# Antibody Fv variants against a Pirellulales carboxypeptidase regulatory-like domain

The starting design is an antibody Fv modelled against strands and loops of a carboxypeptidase regulatory-like domain-containing protein from Pirellulales.

Target sequence: MKRNAFLLGLALLLTTGCFGSSGPQLGKVHGTVTLDGQPLAGATVAFDPVAGGRTSEATTDAEGHFQLQFAAGAEGALLGEHSIRIHTFQARVLTDNGKVQDPGVPEKVPAKYNDETELKRTIERGENNFDFDLDSTQ

Starting design: VH: QVQLQQWGAGLLKPSETLSLTCAVYGGYFISNNWSWIRQPPGKGLEWIGEIDHFGFVDYNPSLKSRVTMSVDTSKNQFSLKVSSVTAADTAVYFCARVIGGPQQIAVWGKGTTVTVSS VL: QSVLTQPPSASGTPGQRVSISCSGSSSNTGVVDVWWYQQLPGTAPKLLIFNGKKRPSGVPDRFSGSKSGTSASLAISGLRSEDEADYYCAAFDLINLEDVFGTGTKVTVL

Co-folded model of the target and the binder:
């Protein structure tokens, strides 16, 4: 909480200076996702800025690590507060003759971490490390 | 795998509005930014704009006065309108996904040929 | 609005190495990694190189990317007849918040 209040104040100071004339300022974001204490691989992590602007996203690796991309080739996210959504869903894929080629992945993450998310984090200039320890129970 | 299917009217008269729609299959619509790109005959690719699931857009500045993009998250679709078309708007129009890491590699629609009569 | 500059054409005989340059600016290629697309006649572009030098599954290792300053290069080693296509570089522009494409290079296999 203290980090968020300080960073909000710093972000306001940055908007009063010359910073708005040079394009978006990004903070680098990395971290981990676990579900019930286990690394959650293949999850999509999306950071949606509360004040508006471009979403940044990543997919977690086998160890549950992620590194946000603002755009292809541009690491990070806009500064300020973000709502975070985490999904595992992947659609089923069938072959032309109706056989299951990829069974897909069901959504393993409760709605309180995605469609009804209350997850919020504030991005600072520089490096940001956020870990999400999710619980599959309601 | 994510697939894009696009459609819309391909033959227009000058001053009409071009309207194209792109549907996203086999993937997650909400976590992506979606683009429109066009290619006039015999010419290169021109980025038109990009939209996210909240409806936030970034447009090519040279086109922004005539371009509107929108999303319909209930149908996993995003759309392009170009008003007041002229012969200079004749092109193949592609929808695409261009954000993400290696596992979210770019995917393109097949293209829609749009011809504006002179 | 920004554009990335490429030579309009390049050519070689089978087995040769062909390189395609892509020149940008400090707000795009100077600060972000470059993408490369192959476009066969009558088809949509296909990704060859992302994040400067990485290849998607199914793209042979004779395609490689590099960058120096604001200029990037795609190299095609062991040129084959199926490589005859148009090639585009692309980069994100952090000031204009847009994708910027190169002018395109037609590769001809002699």
């Amino acid at each position: 909480m203290k980090r968020n209040a300080f960073l909000l104040g710093l972000a306001l100071l940055l908007t009063t200076g010359c910073f708005g004339s040079s394009g978006p300022q990004l903070g680098k974001v990395h971290g981990t996702v676990t579900l019930d204490g286990q690394p959650l691989a293949g999850a999509t992590v999306a950071f949606d800025p509360v004040a508006g602007g471009r979403t940044s996203e990543a997919t977690t690796d086998a160890e549950g690590h992620f590194q946000l991309q603002f755009a292809a080739g541009a690491e990070g996210a806009l500064l300020g507060e973000h709502s975070i959504r985490i999904h595992t869903f992947q659609a089923r894929v069938l072959t032309d003759n109706g056989k299951v080629q990829d069974p897909g992945v069901p959504e393993k993450v409760p709605a309180k971490y995605n469609d009804e998310t209350e997850l919020k984090r504030t991005i600072e200039r520089g490096e940001n490390n956020f870990d999400f320890d999710l619980d599959s129970t309601q | 795998q994510v697939q894009l299917q696009q459609w819309g009217a391909g033959l227009l008269k000058p001053s009409e509005t071009l309207s194209l729609t792109c549907a996203v299959y086999g993937g997650y619509f909400i976590s992506n930014n979606w683009s429109w790109i066009r290619q006039p005959p015999g010419k290169g690719l021109e980025w038109i704009g990009e939209i996210d699931h909240f409806g936030f857009v970034d447009y090519n500045p040279s086109l922004k006065s005539r371009v509107t993009m929108s999303v319909d998250t209930s149908k996993n679709q995003f759309s392009l309108k170009v008003s007041s078309v002229t012969a200079a708007d004749t092109a193949v129009y592609f929808c695409a996904r261009v954000i993400g890491g290696p596992q979210q590699i770019a995917v393109w629609g097949k293209g829609t040929t749009v011809t504006v009569s002179s | 609005q920004s554009v990335l500059t490429q030579p309009p054409s390049a050519s070689g005989t089978p087995g040769q190495r062909v390189s395609i340059s892509c020149s940008g600016s400090s707000s795009n290629t100077g600060v972000v990694d470059v993408w490369w697309y192959q476009q066969l006649p009558g088809t949509a572009p296909k990704l060859l190189i992302f994040n400067g030098k990485k290849r998607p599954s199914g793209v042979p290792d004779r395609f490689s990317g590099s960058k120096s300053g604001t200029s990037a290069s795609l190299a095609i080693s062991g040129l084959r007849s199926e490589d005859e296509a148009d090639y585009y570089c692309a980069a994100f522009d952090l000031i204009n918040l847009e994708d910027v494409f190169g002018t395109g290079t037609k590769v001809t296999v002699l």

Numbering is sequential along each chain and follows no antibody scheme. Heavy-chain Glu50 forms a salt bridge with target Arg54, while heavy-chain Ser31 and Gln104 meet the target's strands at Thr44 and Thr59. Light-chain Val32 rests on target Gly73 and Ala74. In CDR-L3, Phe92 lies against target Arg54 and Ala71, Leu94 and Leu97 against target Phe70, and Ile95 against target Ser22.

All structures and binding changes here are computed, and none has been confirmed by measurement.

## Step 1: light-chain V32W

Light-chain V32W: probably a far worse binder than the start. Val32 in CDR-L1 fits against target Gly73 and Ala74, whereas the tryptophan variant cannot be placed reliably. The indole may be too bulky for such a close approach to the loop. The start remains the current lead.

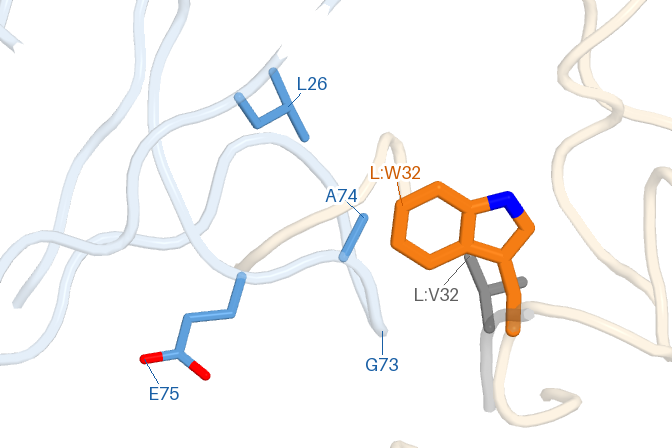
Light-chain V32W laid onto the earlier pose near target Gly73 and Ala74, with the old side chain gray, the new one orange and target residues blue. Only one of the repeated predictions is pictured each time, with dashes for its possible hydrogen bonds; the discussion ignores those that don't recur across predictions.

## Step 2: heavy-chain E50Q

Versus the current lead, the heavy-chain E50Q variant is probably an equally good binder. The CDR-H2 salt bridge to target Arg54 becomes a glancing contact, and the pose shifts. The charge pair appears dispensable, though the shift may mask its loss. Glu50 stays.

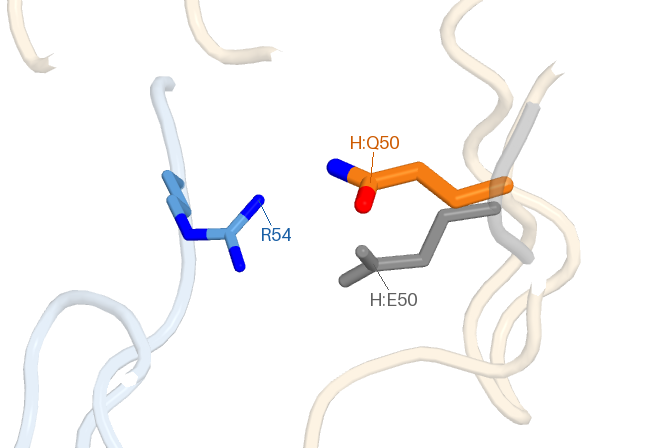
Heavy-chain E50Q beside target Arg54, with the old binder laid onto the new pose.

## Step 3: light-chain L97R

The binder bearing light-chain L97R is predicted to engage the target about as tightly as the current lead does. Leucine contacts target Phe70, while arginine only grazes target Gly52 and Gly53. The pose shifts, adding contacts that may compensate, including a hydrogen bond from heavy-chain Tyr28 to target Asp115. The mutation is not kept.

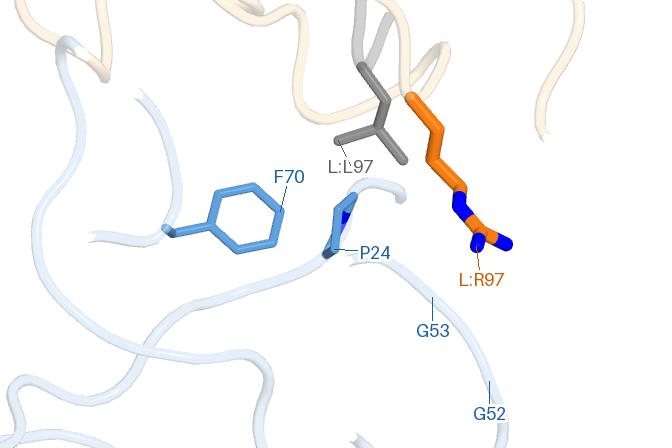
Light-chain L97R with target Pro24, Gly52, Gly53 and Phe70.

## Step 4: heavy-chain F54R

Heavy-chain F54R: probably a far better binder. The CDR-H2 phenylalanine hardly reaches target Arg85, whereas arginine hydrogen-bonds to the backbone of target Pro49 and Gly53. The pose also moves: heavy-chain Tyr28 gains a hydrogen bond to target Asp115, and heavy-chain Gln104 loses its bond to target Thr59. The aromatic ring may suit this site poorly, so the gain need not come from arginine's own bonds. This variant becomes the current lead.

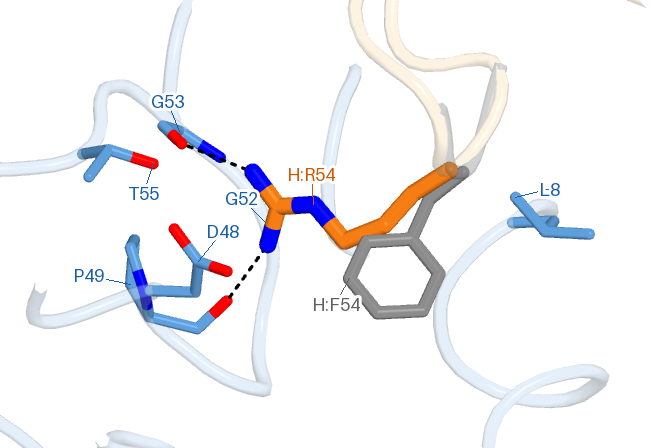
Heavy-chain F54R near target Asp48, Pro49 and Gly53, with the old binder laid onto the new pose.

## Step 5: heavy-chain G100F

Against the current lead, the heavy-chain G100F variant is probably the stronger binder. Gly100 in CDR-H3 has no lasting target contact, but phenylalanine nestles among target Arg54, Glu57, Phe70 and Ala71. The ring likely fills an empty space and buries nonpolar surface. The mutation is carried forward.

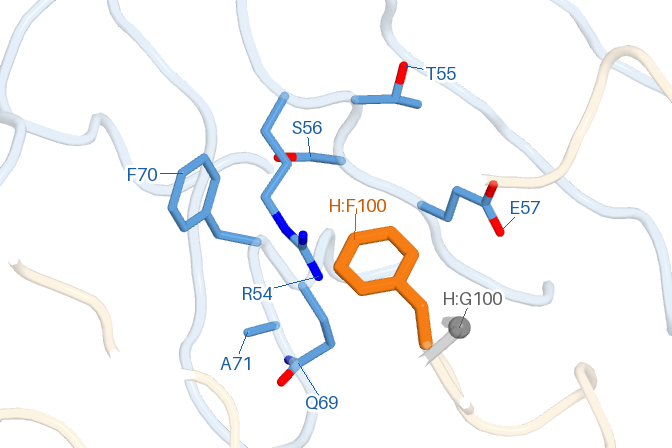
Heavy-chain G100F among target Arg54, Glu57, Phe70 and Ala71.

## Step 6: heavy-chain I30S

With heavy-chain I30S, the binder is expected to hold the target about as tightly as the current lead does. This CDR-H1 position loses its packing against target Asp115 but keeps its hydrogen bond to target Arg85. That bond uses the binder's backbone, which may explain the tolerance. Ile30 stays.

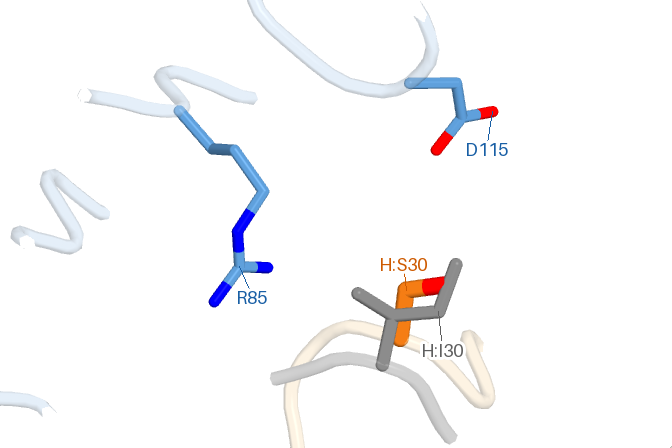
Heavy-chain I30S with target Arg85 and Asp115.

## Step 7: light-chain L94I

Light-chain L94I: probably a neutral change. Leucine sits against target Phe70 and Ala74, while isoleucine only brushes target Gly23 and Pro24. The contacts do not explain why the lost packing costs so little. Leu94 is retained.

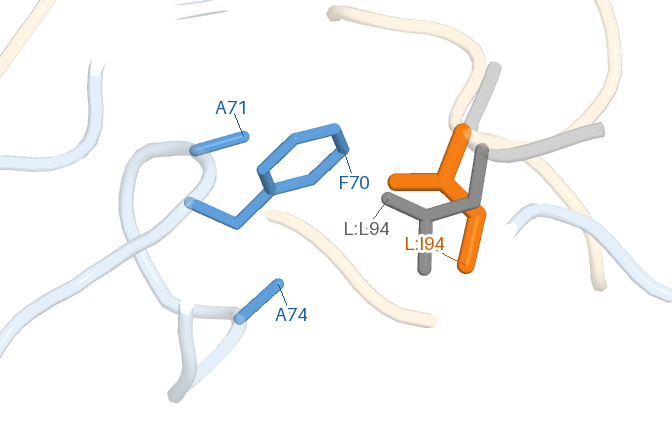
Light-chain L94I with target Phe70, Ala71 and Ala74.

## Step 8: heavy-chain R54F

Compared with the current lead, the heavy-chain R54F variant is probably much the weaker binder. Packing against target Asp48 and hydrogen bonds to the backbone of target Pro49 and Gly53 give way to a contact with target Val50. This mirrors step 4 and again suggests that phenylalanine fits badly beside this loop. The arginine stays.

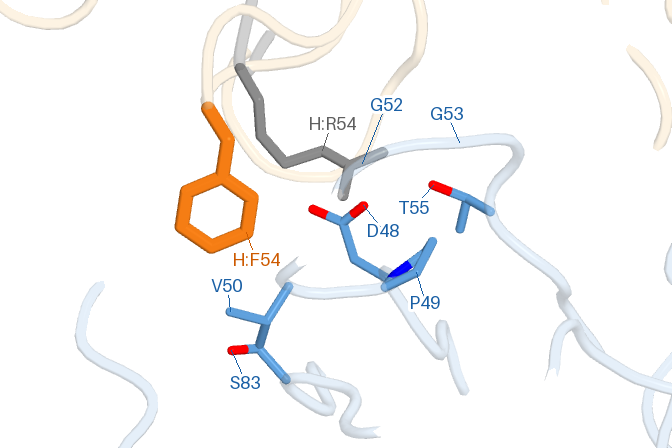
Heavy-chain R54F with target Asp48, Pro49, Val50 and Gly53.

## Step 9: light-chain D33G

The binder bearing light-chain D33G is predicted to engage the target less tightly than the current lead does. The backbone hydrogen bond between this CDR-L1 residue and target Ala72 survives, but the packing there disappears. Heavy-chain Phe100 also loses contact with target Arg54 and Phe70, so flexible glycine may loosen the surrounding interface. The mutation is dropped.

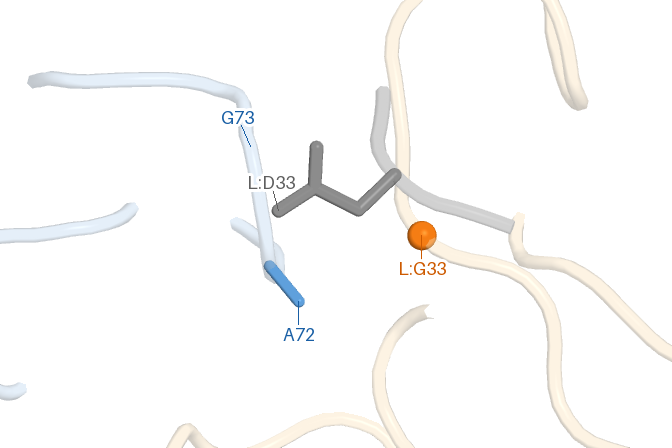
Light-chain D33G beside target Ala72 and Gly73.

## Step 10: heavy-chain N33Y

Heavy-chain N33Y: probably a worse binder. Asn33 in CDR-H1 makes no consistent target contact, while tyrosine presses against target Arg54 and Thr55 and hydrogen-bonds to the latter. These added contacts do not explain the decline, although crowding is one possibility. Asn33 stays.

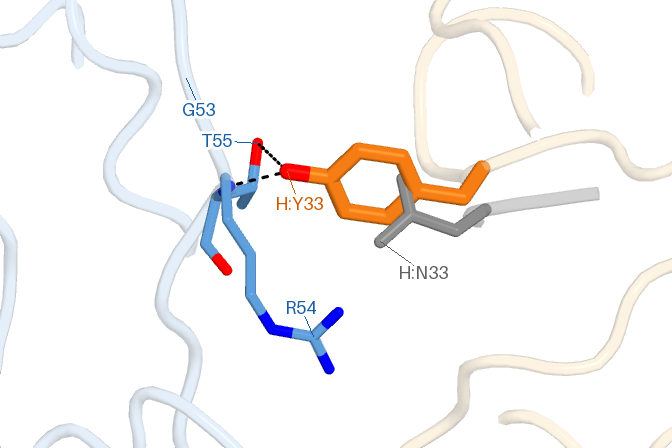
Heavy-chain N33Y with target Gly53, Arg54 and Thr55.

## Step 11: heavy-chain D58L

Versus the current lead, the heavy-chain D58L variant is probably the stronger binder. Asp58 in CDR-H2 has no stable partner on the target, whereas leucine lies against target Arg54. Arginine has a hydrocarbon stem as well as a charged tip, which plausibly suits a nonpolar neighbor. Elsewhere, heavy-chain Gln1 gains a backbone hydrogen bond with target Ala91, and heavy-chain Phe56 leaves target Gly52. D58L joins the current lead.

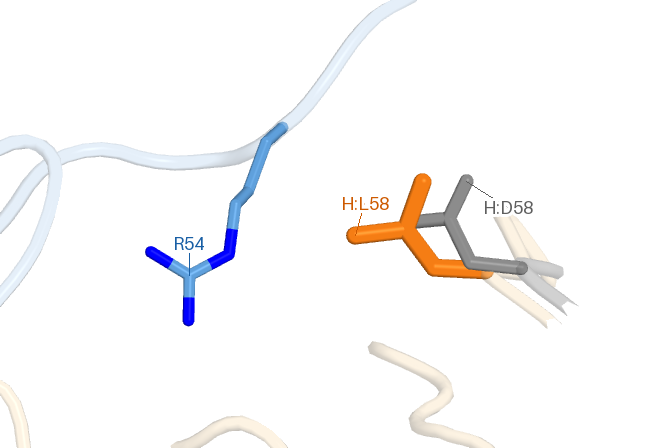
Heavy-chain D58L beside target Arg54.

## Step 12: heavy-chain R54G

The binder carrying heavy-chain R54G is modelled as gripping the target about as tightly as the current lead does. Glycine gives up the contacts with target Asp48, Pro49 and Gly53, and heavy-chain Ile30 and His53 lose their hydrogen bonds to target Arg85. Heavy-chain Phe100 gains a contact with target Thr55. The tolerance suggests that step 4 owes more to removing phenylalanine than to adding arginine. The current lead is unchanged.

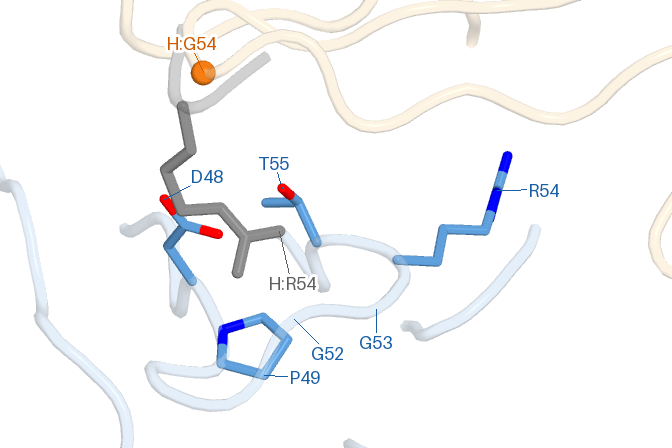
Heavy-chain R54G with target Asp48, Pro49 and Gly53.

## Step 13: light-chain I95Q

Light-chain I95Q: probably a neutral change. Isoleucine rests on target Ser21, and glutamine merely skims target Gly23. This glycine- and serine-rich loop may offer little to a hydrophobic side chain. Ile95 stays.

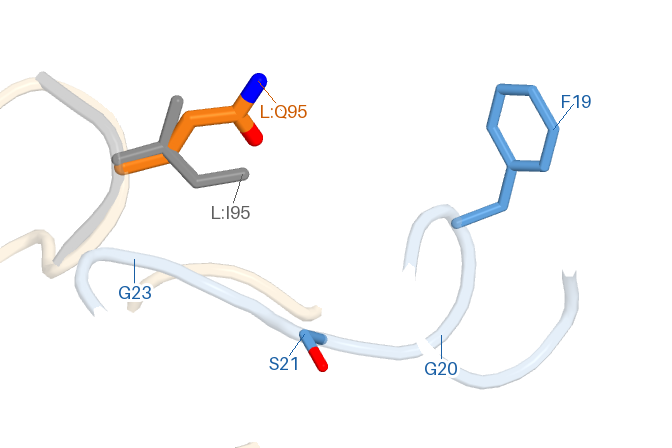
Light-chain I95Q with target Phe19, Gly20, Ser21 and Gly23.

## Step 14: light-chain F92E

Relative to the current lead, the light-chain F92E variant is probably the weaker binder. Phenylalanine covers target Arg54 and Ala71. Glutamate still touches target Ala71, forms a salt bridge with target Arg54 and hydrogen-bonds to the backbone of target Ala72. These bonds may not repay the cost of losing the ring and stripping water from a carboxylate. Heavy-chain contacts with target Ala91 and Asp115 also vanish. Phe92 is retained.

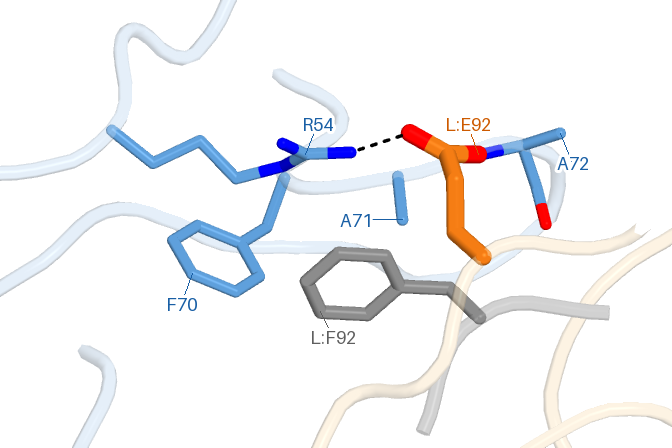
Light-chain F92E with target Arg54, Phe70, Ala71 and Ala72.

## Step 15: light-chain I95N

The binder bearing light-chain I95N is expected to engage the target about as tightly as the current lead does. Contact with target Ser21 is traded for packing against target Ser22 and a hydrogen bond to the backbone of target Gly23. Heavy-chain His53 loses its bond to target Arg85. The position again seems tolerant of polar residues, and the mutation is not kept.

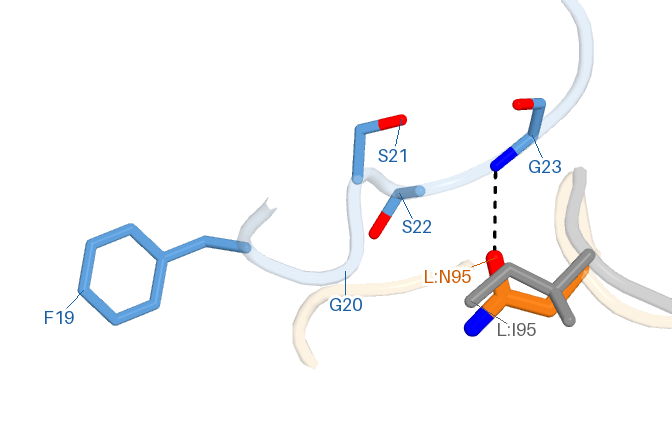
Light-chain I95N with target Ser21, Ser22 and Gly23.

## Heavy-chain F54R/D58L/G100F

The best design overall carries heavy-chain F54R/D58L/G100F. It is predicted to bind far better than the start, and its interface is modelled with confidence.

Final design: VH: QVQLQQWGAGLLKPSETLSLTCAVYGGYFISNNWSWIRQPPGKGLEWIGEIDHRGFVLYNPSLKSRVTMSVDTSKNQFSLKVSSVTAADTAVYFCARVIFGPQQIAVWGKGTTVTVSS VL: QSVLTQPPSASGTPGQRVSISCSGSSSNTGVVDVWWYQQLPGTAPKLLIFNGKKRPSGVPDRFSGSKSGTSASLAISGLRSEDEADYYCAAFDLINLEDVFGTGTKVTVL

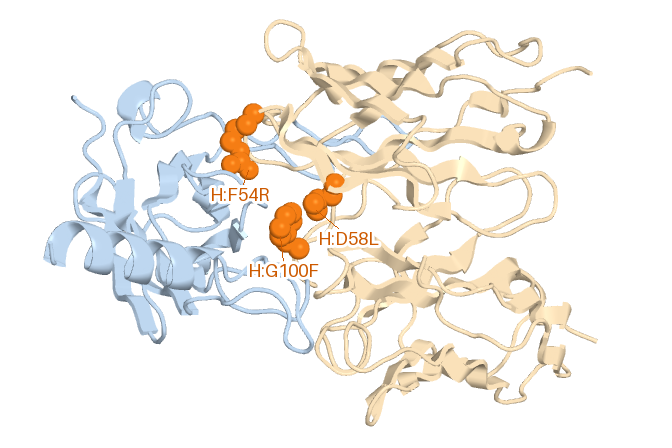
The final complex, with the target pale blue, the binder pale orange and the heavy-chain F54R/D58L/G100F side chains as orange spheres.

The predictions favor nonpolar packing around target Arg54 and the target loop from Phe70 to Ala74. Aromatic rings at heavy-chain 100 and light-chain 92 supply it, along with leucine at heavy-chain 58. Beside that loop, light-chain 32 does better with compact valine than with tryptophan, and light-chain 33 with aspartate than with glycine. Heavy-chain 54 accepts arginine or glycine, while heavy-chain 30 and 50 and light-chain 94, 95 and 97 tolerate the substitutions tried.

The predictions weigh most heavily against phenylalanine at heavy-chain 54 and tryptophan at light-chain 32. They also disfavor tyrosine at heavy-chain 33 and glutamate at light-chain 92, even though both add polar bonds. Around target Arg54, they reward a well-fitting hydrophobic side chain more than an extra hydrogen bond or salt bridge.